Researcher: A tryptophan on a target helix meets the binder's side chains and its backbone alike. It belongs to an HNH nuclease domain-containing protein from Pararhodobacter oceanensis.

The target sequence is: MVLRKSIPARRGSGQRQRRHAMLTQQRLRAVLRYDPTTGQFTWARGLRAGRIAGTIHDSRGSLKVSIDGKRYPLHRLAWFWMTGLMPRWNIEHIDGVRSNNRWANLREGDRAQKRDHRTPYAEPTGRRGVVRIGDHFEALIVAEDGVLNLGRFSTAKAAESAISGRLRTVVSDSL

The starting minibinder is: MTEEEEIDEYLKKIVRKLKSKLEETGQDDKIKELSRRLLKLIKKYGGDLYEIAYEIIKFMKDNGLGFYFAEIMQ

Co-folded model of the target and the binder:
């Protein structure tokens, strides 16, 4: 059974289909301040600077704010403000109080229940850093600068050779 | 910049800075644990960079480094 596409995957020429600019962490931090110990947002600039940001009259308890004409839930902005990564899943309040946006009170939601699709899965090859993905192999290393993907290879040996050439100067097995 | 490229740049930045912080504070065992978790994730998920980034975030929160994000991302 082929599932229907639930998210637009392409940019349309009309403005109704896709957003042009995503909110950046830099823009978010220019507009709001977030205190992770209290969960409070305040305006960082403009006539409202220092005033509490967010609408709190929602009986469901979730707080929201408008930035650049778009509305955002504050708990997702807290995650983005802290990590620099807009979450793909729901962010949940650990204590169930939707207005409590303290950093310690936020966690990722259950992503496994919502989505069952993970493809292709990496298969172990017995070679360090080499994984099989469908018809090809990828060579991955953990380096000082992060996880480095050395590319796609038609054989595990080619992927391993790429790793060996790179690792002579970069990362020990224990790291 | 594509979403994959943005996630890759994010991973480079946060891994570098997190490793530096753990070294400064003498937490070499945490560096080894992070490396083990990342290798398992790569083997399981084939290098989905978003899943890797999320595991690093969870690692930081689990180890009391969650407030350090504000320092890292500046």
């Amino acid at each position: 059974m082929v599932l229907r596409k639930s998210i637009p995957a392409r940019r349309g020429s009309g403005q109704r289909q896709r957003r042009h600019a995503m909110l950046t962490q830099q823009r978010l931090r220019a507009v709001l301040r977030y205190d992770p110990t209290t969960g409070q947002f305040t305006w960082a600039r403009g006539l409202r600077a220092g005033r509490i940001a967010g609408t709190i009259h929602d009986s469901r308890g979730s707080l929201k704010v408008s930035i650049d004409g778009k509305r955002y839930p504050l708990h997702r902005l807290a995650w983005f403000w802290m990590t620099g990564l807009m979450p793909r899943w729901n962010i949940e309040h650990i204590d169930g109080v939707r207005s409590n946006n303290r950093w310690a009170n936020l966690r990722e939601g259950d992503r496994a229940q919502k989505r069952d699709h993970r493809t292709p899965y990496a298969e172990p090859t017995g070679r360090r850093g080499v994984v099989r993905i469908g018809d090809h192999f990828e060579a991955l290393i953990v380096a000082e600068d992060g996880v480095l993907n050395l590319g796609r290879f038609s054989t595990a040996k080619a992927a391993e050779s790429a790793i060996s050439g790179r690792l002579r100067t970069v990362v020990s097995d224990s790291l | 910049m594509t979403e994959e490229e943005e996630i890759d740049e994010y991973l480079k930045k946060i891994v570098r800075k997190l490793k530096s912080k753990l070294e400064e504070t003498g937490q070499d065992d945490k560096i080894k644990e992070l490396s083990r978790r990342l290798l398992k994730l790569i083997k399981k998920y084939g290098g989905d960079l978003y899943e890797i980034a999320y595991e690093i975030i969870k690692f930081m929160k689990d180890n009391g480094l969650g407030f350090y994000f504000a320092e890292i991302m500046q």

Modeller: That is target Trp103. None of these binders has been made or tested, so all structures and binding effects are predictions.

Researcher: Each round alters the reference, the best binder so far. The first brings I7P and Y54L. Ile7, in helix 1, has no steady contact; Tyr54, in helix 3, touches target Trp79 and Trp89 and hydrogen-bonds to Glu108. What happens?

Modeller: The design ranks far higher and becomes the reference. Pro7 rests against target Gly146, Val147 and Leu148, while Leu54 still touches Trp79 and Glu108. Binder Asp48 and Glu51 gain salt bridges to target Arg88. The added contact at the strand may help, but neither change is isolated.

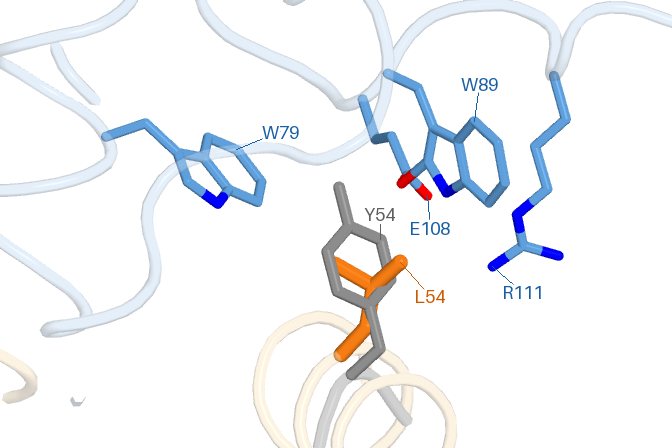
Y54L near target Trp79, Trp89 and Glu108, with the old side chain gray, the new orange and the target blue. Only one of the repeated predictions is pictured each time, with dashes for its possible hydrogen bonds; the description keeps to bonds found in a majority of the models.

Researcher: What about E4W and S35Y? Glu4, in a loop, has no steady partner, and Ser35, in helix 2, grazes target Leu175.

Modeller: Predicted affinity is lower. Trp4 reaches target Leu85, and Tyr35 hydrogen-bonds to the backbone around target Glu144. But the pose shifts and binder Pro7 loses its contacts, which probably outweighs those gains.

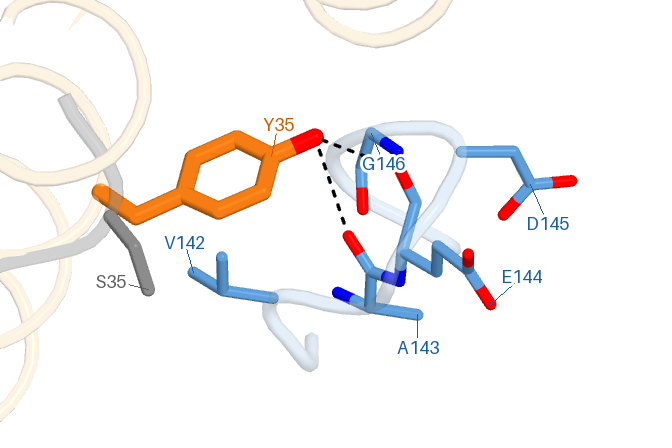
S35Y beside target Val142 through Gly146.

Researcher: And Y10L with F69N? Tyr10 touches target Leu85 and hydrogen-bonds to the Thr83 backbone. Phe69, in helix 4, lies against target Met82 and Thr83.

Modeller: This binder is far less likely to bind, by the model. Leu10 only brushes target Val171, and Asn69 hardly reaches Met82. Losing the hydroxyl, or putting a polar amide beside methionine, could be responsible.

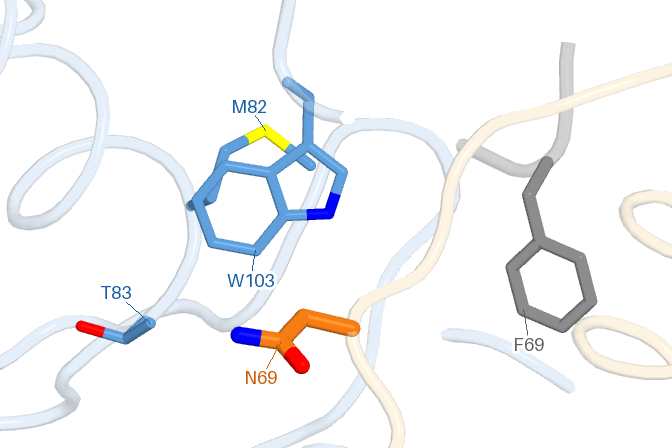
F69N near target Met82, Thr83 and Trp103.

Researcher: Take P7L and Y50V. Pro7 sits against target Gly146 through Leu148. Tyr50, in helix 3, touches target Leu85 and Arg88 and hydrogen-bonds to that arginine's backbone.

Modeller: It ranks far worse. There is no reliable pose to read contacts from. Valine lacks tyrosine's reach and hydroxyl, though losing the proline may matter too.

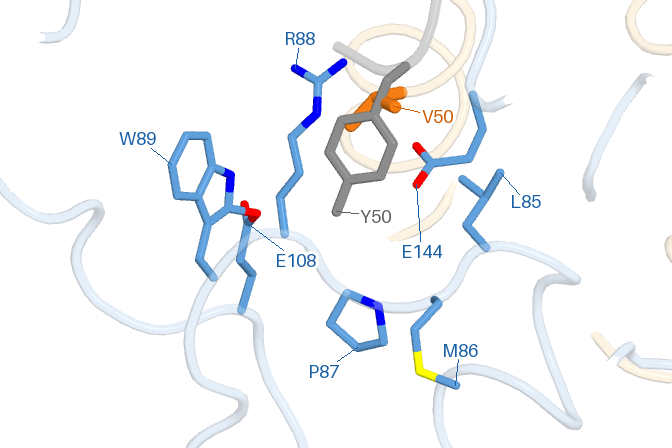
Y50V overlaid on the reference pose, near target Leu85, Arg88 and Trp89.

Researcher: How do G47Y and F67Q fare? Gly47, in a loop, makes backbone hydrogen bonds with target Arg128 and Val142. Phe67 touches target Thr37.

Modeller: Predicted affinity is far lower, and the model cannot place the binder with confidence. A ring may disturb the close backbone approach that glycine allows, but the loss of Phe67 could contribute.

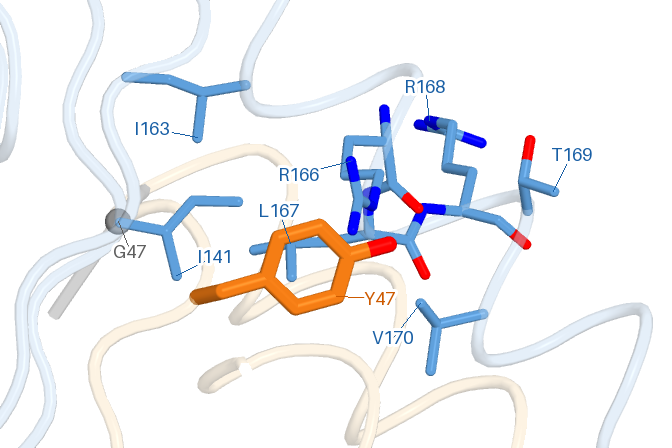
G47Y overlaid on the reference pose, near target Ile141, Ile163 and Leu167.

Researcher: Consider V15L and Q74N. Val15, in helix 1, contacts target Ser174 and Leu175. Gln74, the binder's last residue, skims target Arg29.

Modeller: The pair ranks better and joins the reference. Leu15 extends to target Val171 as well, and Asn74 hydrogen-bonds to target Gln25. Binder Ile31 and Leu34 now meet target Leu175, although binder Tyr10 loses its hold on Thr83 and Leu85. Fuller hydrophobic coverage of the target's C-terminal end is a plausible reason.

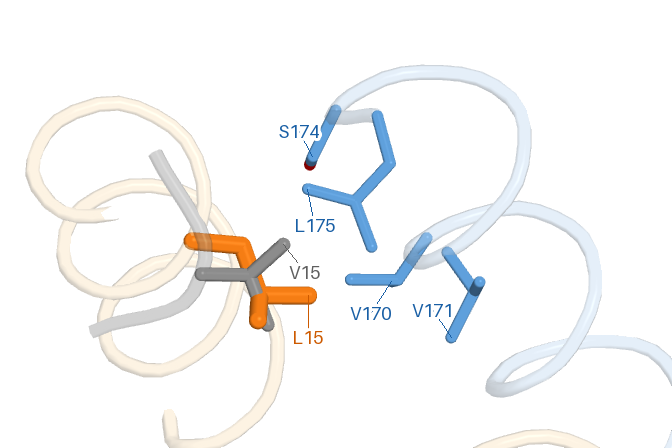
V15L beside target Val171, Ser174 and Leu175.

Researcher: What of I57V and A70E? Ile57, in helix 3, touches target Trp79 and Thr83. Ala70, in helix 4, only just reaches target Arg29, Trp81 and Met82.

Modeller: By the model, this one is more likely to bind, and both changes carry forward. Val57 keeps the same partners. Glu70 forms a salt bridge with Arg29, hydrogen-bonds to Trp81 and leans on Met82. A carboxylate suits those arginine and indole donors, so it may be the larger contributor.

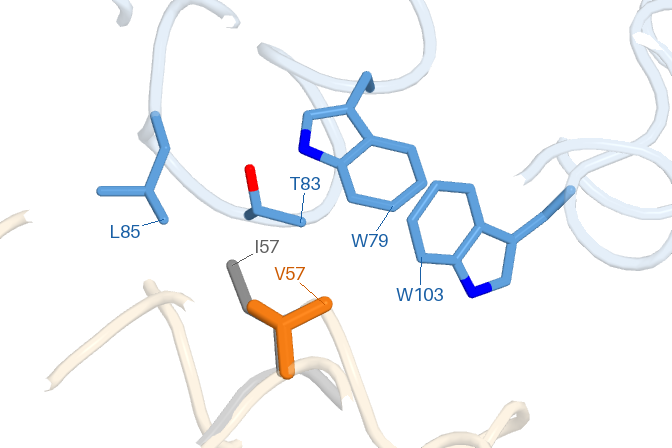
I57V near target Trp79, Thr83 and Trp103.

Researcher: Now L39F and K43E, both in helix 2. Leu39 touches target Arg168 and Val171; Lys43 makes no lasting contact.

Modeller: The ranking is about the same, so the reference stands. Phe39 meets the same residues and Glu43 finds no partner, which may explain the tolerance.

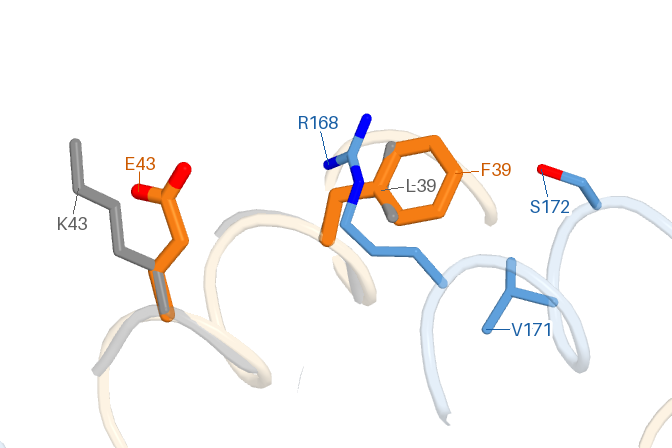
L39F and K43E, with target Arg168, Val171 and Ser172.

Researcher: And R16V with K58N? Arg16 touches target Ser174. Lys58 forms a salt bridge with target Glu108 but also sits near the positive Arg111.

Modeller: Predicted affinity is essentially unchanged, and neither is kept. Val16 still touches Ser174, while Asn58 scarcely meets Glu108. Removing an attraction and a repulsion together may roughly cancel out.

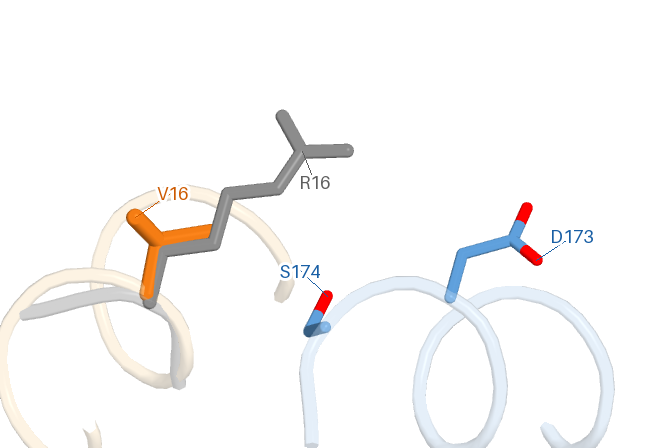
R16V beside target Asp173 and Ser174.

Researcher: What about L11I and L34W? Leu11 lies against target Val170, and Leu34 against target Leu175.

Modeller: That design ranks lower. Ile11 nearly loses Val170, while Trp34 keeps Leu175 but adds no partner. Branching nearer the backbone may spoil the fit at 11, or the indole may be too bulky at 34.

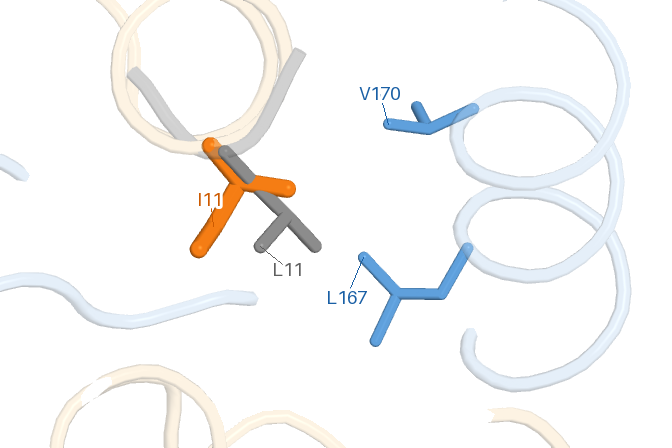
L11I near target Leu167 and Val170.

Researcher: Take L54F and E70G. Leu54 touches target Glu108, and Glu70 holds target Arg29, Trp81 and Met82.

Modeller: It is less likely to bind, by the model. Phe54 adds target Trp79, Leu85 and Trp89, but Gly70 has no steady contact. The lost salt bridge and glycine's poor helix propensity are likely costs, though a ring at 54 may itself be unfavorable.

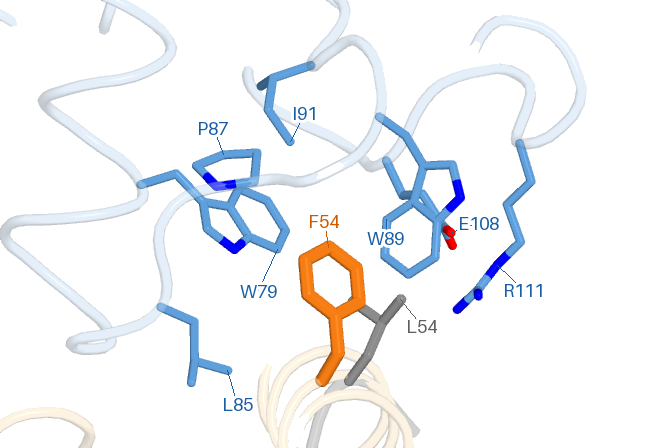
L54F among target Trp79, Leu85, Trp89 and Glu108.

Researcher: How about L15M and I42L? Leu15 covers target Val171, Ser174 and Leu175. Ile42, in helix 2, meets target Ser164 and Leu167.

Modeller: The result ranks far lower. Neither new residue keeps a steady contact. Both swaps preserve hydrophobicity, so shape seems to matter along this target helix, although the contacts don't explain so large a drop.

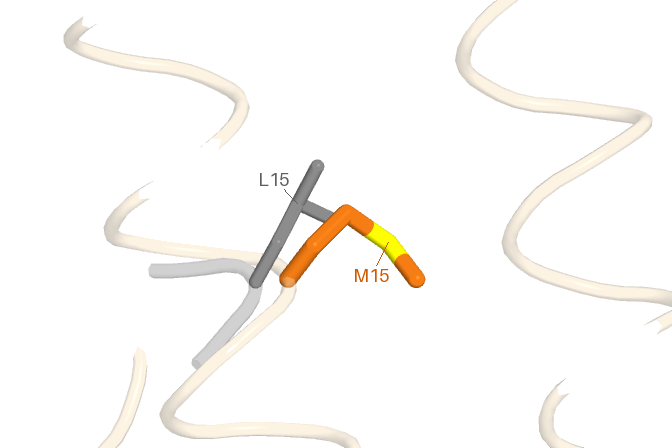
L15M, with no target residue near enough to draw.

Researcher: Consider D8S and E51R. Asp8 touches target Leu148 and forms a salt bridge with Arg166. Glu51, in helix 3, pairs with target Arg88, Arg111 and Arg128.

Modeller: Predicted affinity comes out lower. Ser8 hydrogen-bonds to Arg166, and binder Glu6 takes over that salt bridge. Arg51 lies against target Trp89, with the glutamate's bridges gone. This arginine cluster probably prefers a negative partner.

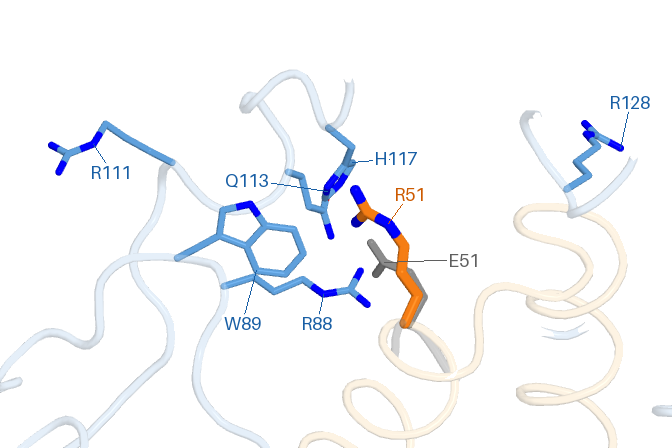
E51R near target Arg88, Trp89, Arg111 and Arg128.

Researcher: And L39F with A53K? Leu39 contacts target Arg168 and Val171, and Ala53, in helix 3, contacts target Leu85.

Modeller: It ranks about level, leaving the reference as it is. Both new residues keep the old partners, lysine presumably through its hydrocarbon stem. Both positions seem to have room for something larger.

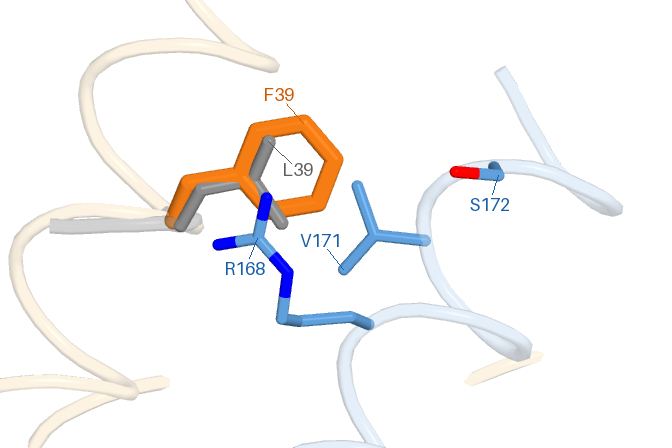
L39F beside target Arg168, Val171 and Ser172.

Researcher: What of L15G and E51S? Leu15 lies against target Val171, Ser174 and Leu175, while Glu51 bridges to the target's arginine cluster.

Modeller: This pair ranks worse. Gly15 only grazes Ser174 and Leu175, and Ser51 offers just a hydrogen bond to Arg128. Lost hydrophobic surface and lost charge could each contribute.

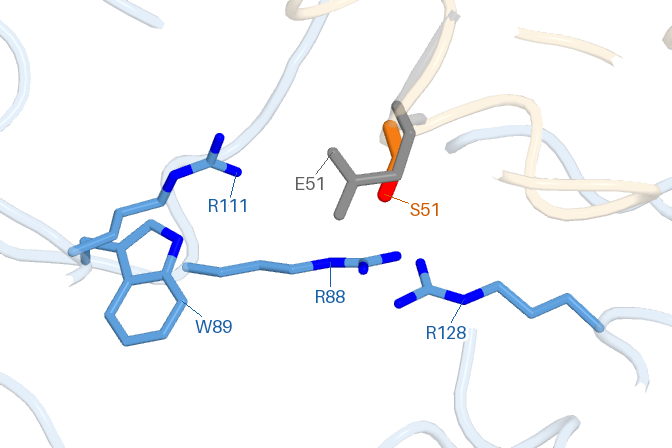
E51S near target Arg88, Arg111 and Arg128.

Researcher: Now A53K and F69V. Ala53 touches target Leu85, and Phe69 touches target Met82 and Trp103.

Modeller: Predicted affinity is higher, making this the reference. Lys53 and Val69 keep those partners. Target Trp103 gains contact with binder Val57 and a hydrogen bond from the binder's Gly66 backbone. A smaller, still nonpolar residue at 69 may let the helices settle closer. A53K brought no gain alongside L39F, which points toward F69V without isolating it.

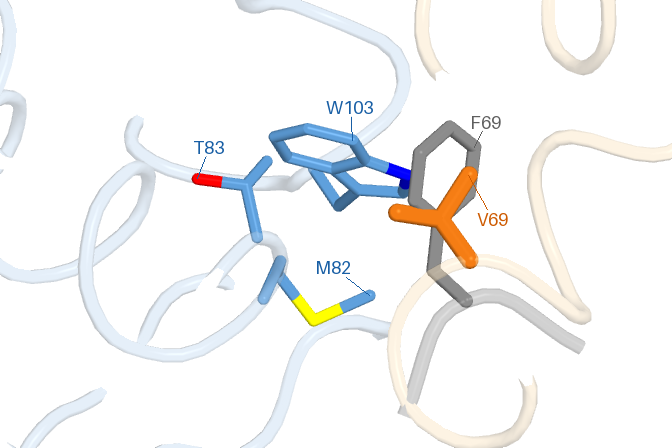
F69V near target Met82, Thr83 and Trp103.

Researcher: How do L34Y and G47W fare? Leu34 touches target Leu175, and Gly47 makes backbone hydrogen bonds with target Arg128 and Val142.

Modeller: By the model, the design is less likely to bind. Tyr34 hardly meets Leu175. Trp47 reaches target Ile141 and Leu167 and keeps the Val142 bond, but loses the one to Arg128. Rings at either position appear only in lower-ranking designs, so bulk may be unwelcome.

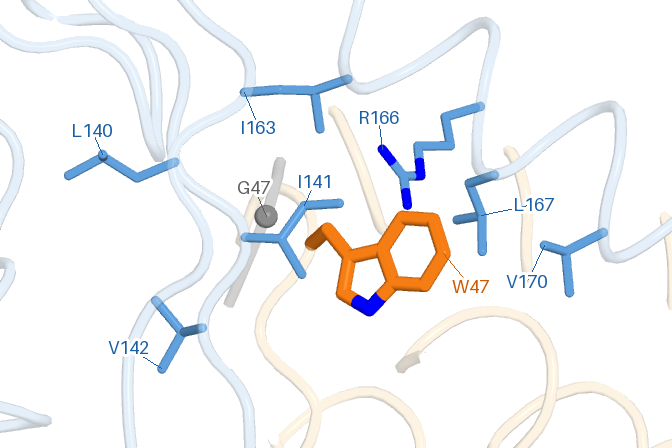
G47W near target Ile141, Val142 and Leu167.

Researcher: Which design is best overall?

Modeller: The current reference, carrying I7P, V15L, A53K, Y54L, I57V, F69V, A70E and Q74N. It ranks far better than the start, with a confidently predicted interface.

Its sequence is: MTEEEEPDEYLKKILRKLKSKLEETGQDDKIKELSRRLLKLIKKYGGDLYEIKLEIVKFMKDNGLGFYVEEIMN

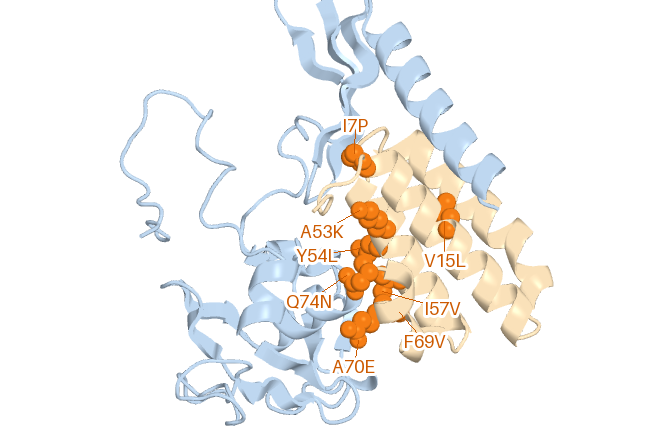
The final complex, with the target pale blue, the binder pale orange and the changed side chains as orange spheres.

Researcher: So what does this target want?

Modeller: The predictions favor well-fitted aliphatic side chains along the target's C-terminal helix and tail: binder Leu11, Leu15, Leu34 and Ile42. They favor binder Pro7 against target Leu148, and Gly47 and Leu49 bonding to the target's Val142 backbone. Binder Tyr50 reaches target Leu85 and Arg88, while the compact Val57 and Val69 suit target Trp103. Acids belong at binder 51, facing target Arg111, and at 70, facing target Arg29, with Asn74 meeting target Gln25.

Binder positions 16, 39, 43, 53 and 58 look tolerant. Because the changes come in pairs, individual effects remain inferences. Still, the predictions argue against rings at 34 or 47, a small polar residue at 69, removing the acids at 51 or 70, and assuming that similar hydrophobic side chains are interchangeable.